The target was a protein from Eubacteriales containing a VOC (vicinal oxygen chelate) domain. Its binding site lay mostly across beta strands, where aromatic and aliphatic side chains mixed with charged ones, and extended into loops rich in polar and acidic residues.

Target sequence: MLTIGSIVWGVKDIEKEILFWCEALNYRLDFRDGDFAMLSPIDGEGINLLLKSTSSPKARRHHMDLFTYHQKEEVERLISLGATLKEWDYEEDADYIVLNDPDGNAFCVIQL

The starting design was a 79-residue minibinder with three helices: SRLRRFRDAMQAMLRFQALQAAEDGGSDAALRDLDSFPRIAARAFEFFFPGGASPEARREYRRLLRRYRRDRRRARRLQ

Folding the sequences together gives this model.
């Protein structure tokens, strides 16, 4: 089973985005340092929204870490559904695998 | 747990920045974004572990910094 663990939302104006997403989602600001913010649900459990201000001229990217206890099986299943392995220089103790979805958007599958 | 929240947030942010830098060809802007990671990780580490971190938390923090250094070298080679 795959669950969404973390979402990263690339932003240009992090102050405006913090205010918007906290109000839109009923989230609170848990931690902030400069160009990074962690937003979490006020009422109970839920997915954290991570905001990162970026200077890159490319269009804003979004990123997801998907969590599973069965990484090998889930990666095989996702490839059968149209995902592809993305070339990546892994460290020896990496607990993540980088895939592209069918549209070429990168995301990670994390071994819990 | 506090360790899972720290690790999950930092590794997601690092992967986002490293992937953006790879796609952007290692531009100066992408490198500046990536180079904020050590400062953010250090401040997050203090925030999540204000009374001191367990050996496991310290190992995870060091692993994140090794990942950052590897990702940074890759991004610089793309320039």
């Amino acid at each position: 089973m795959l669950t969404i663990g973390s979402i990263v939302w690339g932003v240009k104006d992090i102050e405006k985005e913090i205010l918007f997403w906290c109000e839109a989602l009923n989230y609170r600001l848990d931690f902030r340092d400069g160009d990074f913010a962690m937003l979490s649900p006020i009422d109970g459990e839920g997915i954290n929204l991570l905001l990162k201000s970026t200077s890159s001229p490319k269009a804003r990217r979004h990123h997801m870490d998907l969590f599973t206890y069965h990484q090998k099986e889930e990666v095989e299943r996702l490839i059968s559904l149209g995902a592809t392995l993305k070339e990546w220089d892994y460290e020896e103790d990496a607990d993540y695998i980088v895939l592209n979805d069918p549209d070429g958007n990168a995301f990670c599958v994390i071994q819990l | 747990s506090r360790l899972r929240r720290f690790r999950d947030a930092m590794q997601a942010m690092l992967r986002f920045q490293a992937l953006q830098a790879a796609e952007d060809g290692g531009s100066d802007a992408a490198l500046r974004d990536l180079d904020s990671f050590p400062r953010i990780a250090a401040r997050a580490f203090e925030f999540f572990f204000p009374g001191g971190a367990s050996p496991e938390a310290r190992r995870e923090y060091r692993r994140l910094l090794r990942r950052y250094r590897r990702d940074r070298r890759r991004a610089r080679r793309l320039q």

All the complexes described here were computer models, and all the binding outcomes were predictions, not measurements. Each mutant was compared with its parent, the best design up to that point.

In the presence of A12M/D33Y, predicted binding was greatly diminished. The binder's Ala12, on helix 1, had only grazed the target's Val8, Leu50, His63 and their neighbors, while its Asp33, on helix 2, had hydrogen-bonded to the target's Ser55–Ser56 loop. The mutant could not be placed reliably on the target. Either larger side chain may have crowded the interface, but their effects could not be separated, and both were dropped.

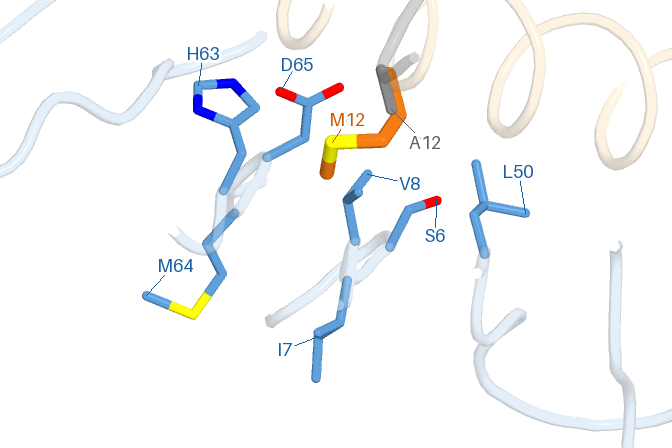
A12M beside the target's Val8, Leu50 and His63, with the old side chain in gray, the new one in orange and target residues in blue. Here and below, any dashes link polar atoms that lie close in one sampled model; some don't hold up in repeat predictions, and the text doesn't count them.

With D33Q, the modeled complex formed about as readily as the parent's. Glutamine gave up the aspartate's bonds to the serine loop and made one to the target's Lys52, which may have compensated. The binder's Gln20 and Asp24 also lost touch with that loop. The parent stayed.

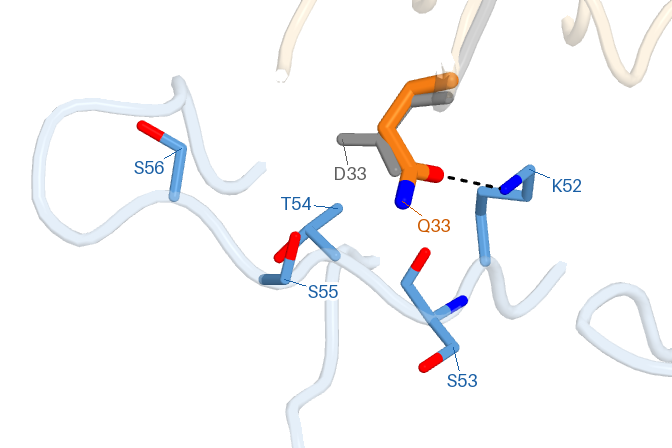
D33Q and the target's Lys52 through Ser56.

The predicted affinity conferred by A44L exceeded that of the parent. Both side chains at this helix 2 position rested against the target's Phe31, but leucine probably covered more of the ring with nonpolar surface. The binder's Asp33 also gained a backbone hydrogen bond to the target's Lys52. A44L was carried forward.

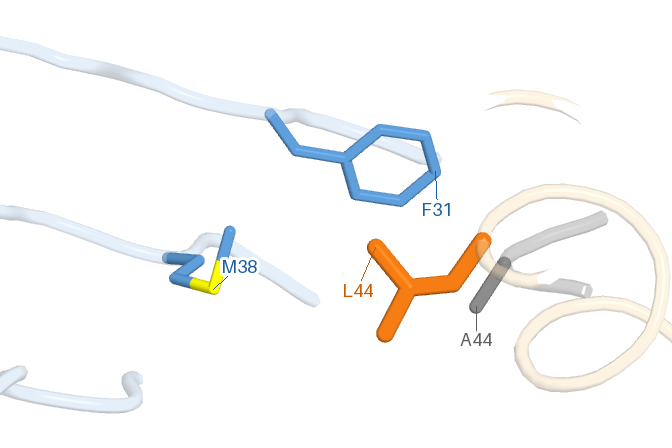
A44L near the target's Phe31 and Met38.

D33Q, tried again with Leu44 in place, reduced predicted binding. This time glutamine bonded to the target's Thr54 and Ser53 backbone, giving up the aspartate's bonds to Ser55, Ser56 and Lys52. The new parent already reached Lys52, so there may have been more to lose than before. Asp33 was retained.

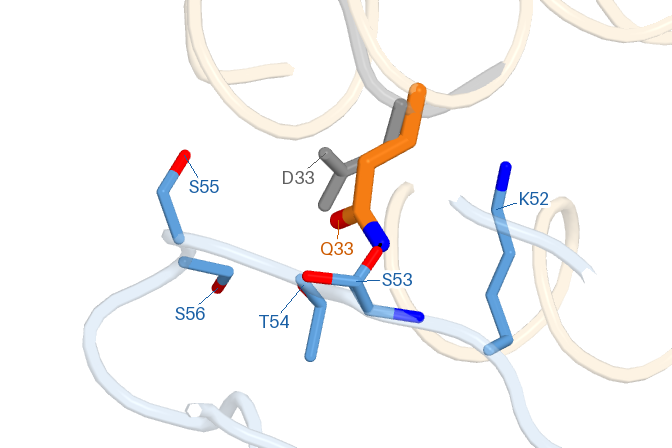
D33Q on the Leu44 parent, with the target's Lys52 through Ser56.

R70P yielded a binder expected to grip the target less firmly. On helix 3, Arg70 had formed a salt bridge with the target's Asp89, bonded to the Tyr90 backbone and leaned on Glu91. Proline made no lasting contact. It also lacks the backbone NH that a helix relies on, and distortion might explain why several helix 1 contacts disappeared. The change was discarded.

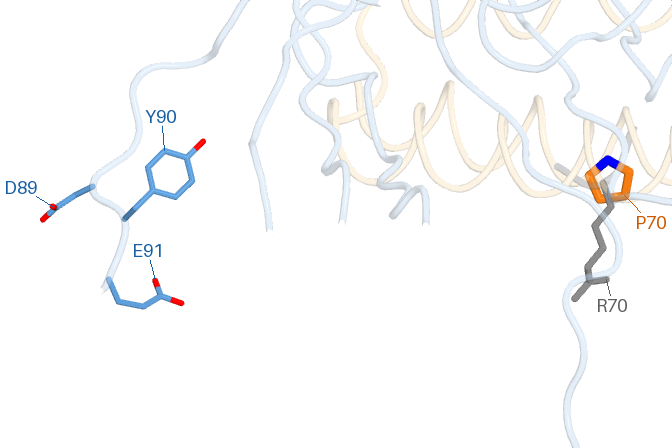
R70P opposite the target's Asp89, Tyr90 and Glu91.

With Q17L on helix 1, predicted binding appeared enhanced. Leucine lay against the target's Lys52, just as glutamine had. Lysine has a long hydrocarbon stem beneath its charge, which plausibly suited a nonpolar neighbor. The binder also gained contacts with the target's Ser6 and Val8, though its Asp33 lost the bond to Lys52. This mutant became the parent.

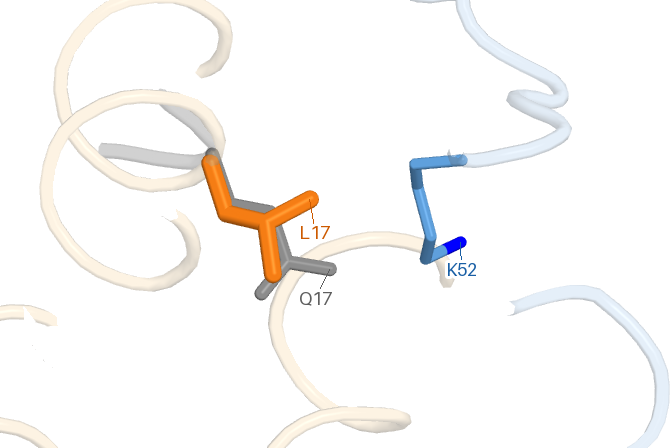
Q17L beside the target's Lys52.

After Q20E, the complex was predicted to form about as readily as before. The binder's Gln20 had touched the target's Thr54 and Ser56, whereas glutamate kept only Ser56. The new charge found no salt bridge despite basic target residues nearby, and the change was not kept.

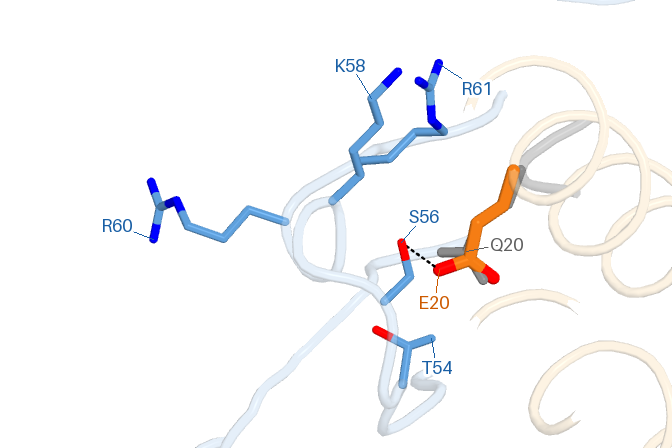
Q20E among the target's Thr54, Ser56, Lys58, Arg60 and Arg61.

The computed affinity of R70K roughly equaled the parent's. Lysine lost the hydrogen bond to the target's Tyr90 backbone but preserved the Asp89 salt bridge and lay along the same acidic loop. Either long, positive side chain seemed adequate, so Arg70 stayed.

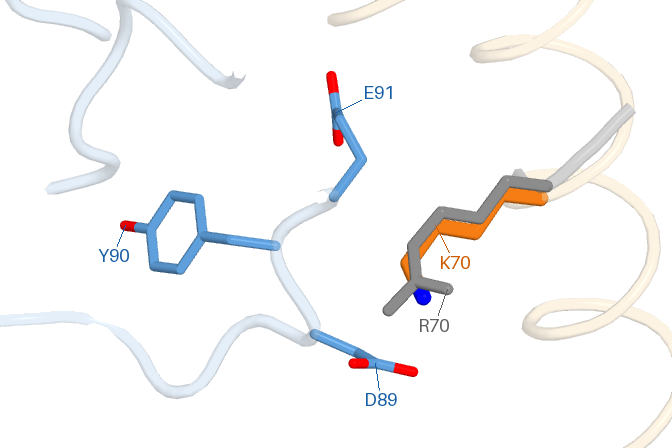
R70K alongside the target's Asp89, Tyr90 and Glu91.

R5N/Q11A did essentially nothing to predicted binding. Near the start of helix 1, Arg5 had paired with the target's Asp30 and bonded to Ser40, while asparagine merely brushed Asn48. The binder's position 11 made only glancing contact before and after. The Asp30 salt bridge thus looked dispensable, at least in this combination. Neither change was adopted.

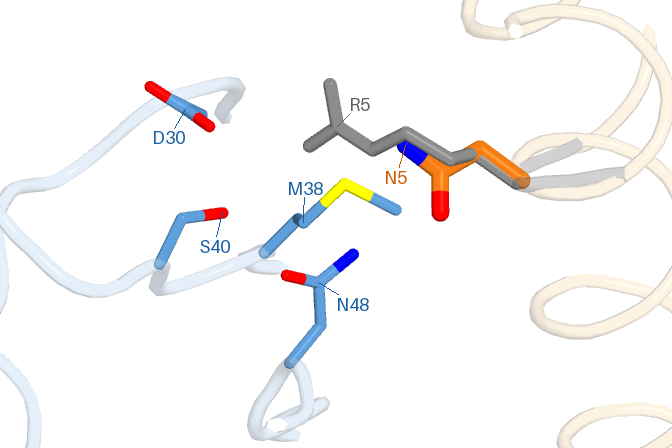
R5N with the target's Asp30, Met38, Ser40 and Asn48.

F47M/R70L produced a binder with a weaker predicted grip. On helix 2, methionine took over Phe47's contact with the target's Phe31. On helix 3, Leu70 still touched the target's Glu91 but could make neither of arginine's polar bonds. The lost charge would fit the proline and lysine results, although losing the aromatic ring at 47 could also have contributed. The parent was unchanged.

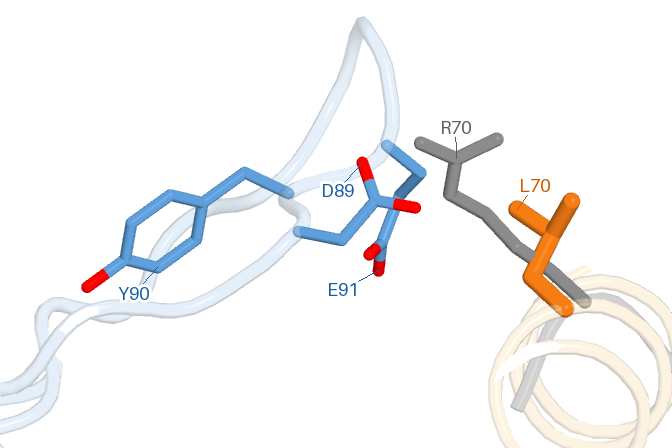
R70L facing the target's Asp89, Tyr90 and Glu91.

In the presence of the reversion L44A, modeled binding appeared diminished. Alanine still reached the target's Phe31, and several contacts shifted elsewhere. The result supported the idea that a lone methyl group left this spot underfilled, and Leu44 remained.

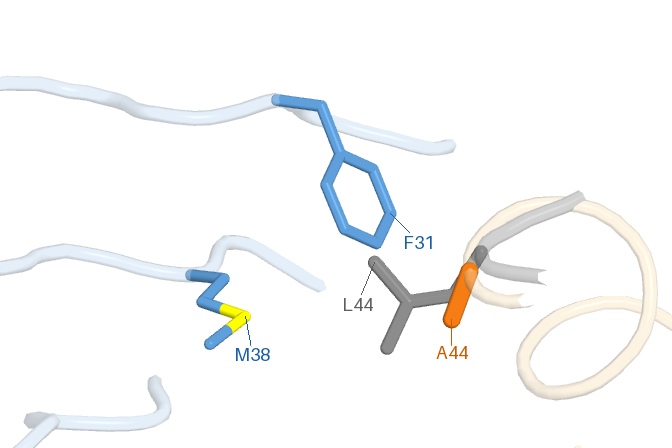
L44A next to the target's Phe31 and Met38.

With L44F, the complex was expected to form less readily. Phenylalanine reached the target's Phe36 and Met38 as well as Phe31, yet the extra contacts did not pay. With both a smaller and a larger residue faring worse, leucine seemed the best match in size and shape, and it was kept.

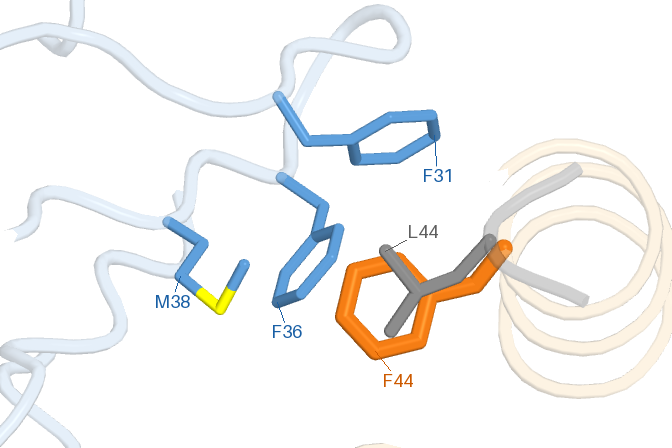
L44F among the target's Phe31, Phe36 and Met38.

The predicted affinity of M13L/L19I surpassed the parent's. Both changes lay on helix 1. Leu13 kept methionine's contacts with the target's Phe36 and Lys52 but lost Val8, while Ile19 kept Trp88 and Ala106 but lost Arg60, Lys86 and Val98. Elsewhere, the binder's Glu23, Arg39 and Arg43 gained contacts, hinting that it had settled differently. The local contacts did not explain the gain, and neither change could be credited alone. Both were carried forward.

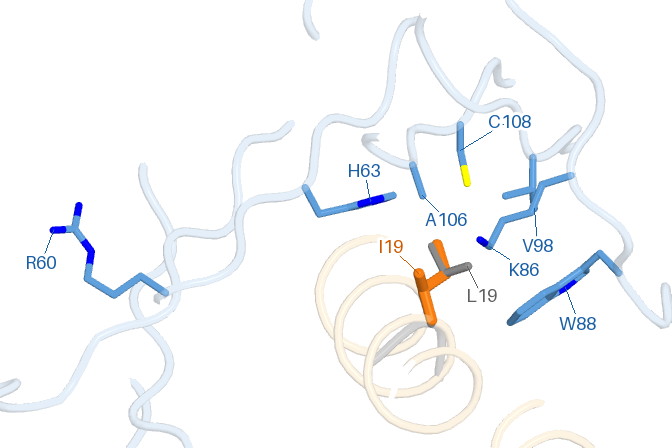
L19I with the target's Arg60, Lys86, Trp88, Val98 and Ala106.

F16E sharply reduced predicted binding. In the middle of helix 1, Phe16 had nestled among the target's Val8, Gly10, Lys52, Thr54, Arg61, His62 and His63. Glutamate still touched Val8 and His63 and formed a salt bridge with Arg61, but that apparently could not make up for removing the ring and putting a charge in its pocket. Phe16 stayed.

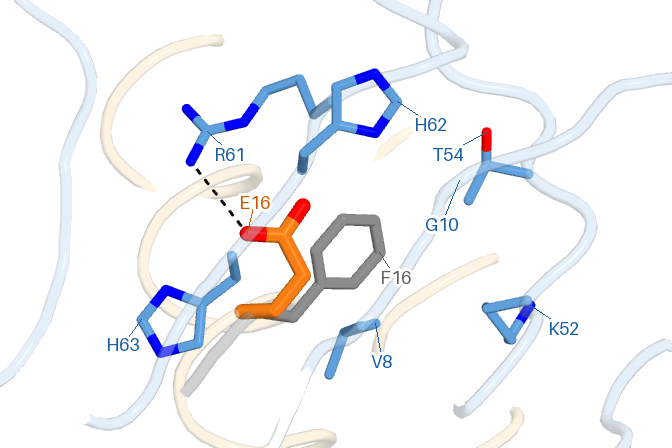
F16E amid the target's Val8, Gly10, Lys52, Arg61 and His63.

E23L gave a binder predicted to hold the target less firmly. Farther along helix 1, Glu23 had formed salt bridges with the target's Arg61 and Lys86. Leucine lost both and only rested against Arg60, suggesting that this basic patch preferred an opposite charge. It was not kept.

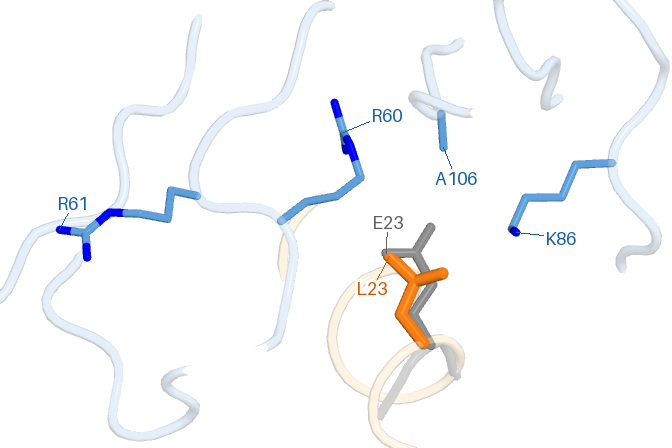
E23L near the target's Arg60, Arg61 and Lys86.

With F16W, predicted binding appeared diminished. Tryptophan preserved most of phenylalanine's contacts but lost the target's Arg61 and His62, and the binder's Arg15 came away from the target's His63. Aromatic character seemed to soften the loss compared with glutamate, but the larger ring system probably fitted the pocket less well. Phe16 was retained.

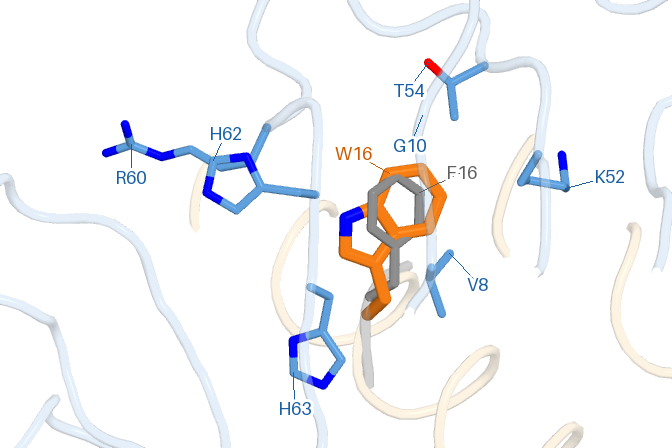
F16W surrounded by the target's Val8, Gly10, Lys52, Thr54, His62 and His63.

The best design overall carried M13L/Q17L/L19I/A44L. It was predicted to bind far better than the starting design, with a confidently modeled interface.

Final sequence: SRLRRFRDAMQALLRFLAIQAAEDGGSDAALRDLDSFPRIAARLFEFFFPGGASPEARREYRRLLRRYRRDRRRARRLQ

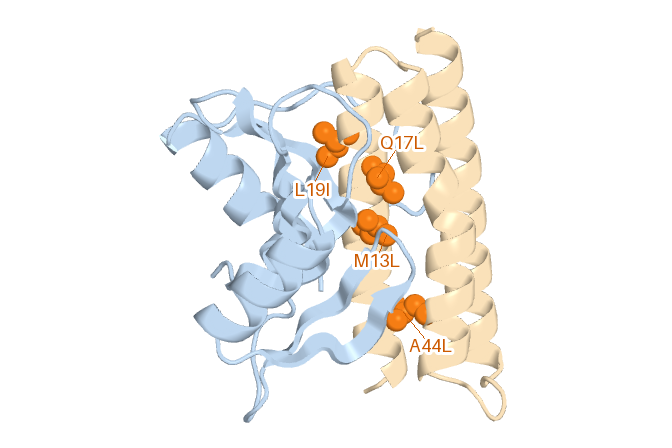
The final complex, with the target in pale blue, the binder in pale orange and side chains that differ from the start as orange spheres.

Against this target, the predictions favored well-fitted nonpolar side chains at the center of the interface. On the binder, that meant phenylalanine at 16 in the pocket by the target's Val8 and His63, leucine at 17 along the target's Lys52, and leucine at 44 on the target's Phe31. The binder's Leu13 and Ile19 were favored as a pair.

Around that center, the models preferred complementary polar groups: the binder's Glu23 between the target's Arg61 and Lys86, and its Asp33 at the serine loop. Arginine or lysine suited position 70 beside the target's acidic loop, although in the final model the binder's Arg77 supplied the salt bridge to Asp89. The predictions argued against glutamate or tryptophan at 16, alanine or phenylalanine at 44, leucine at 23, proline at 70, and enlarging positions 12 and 33 together.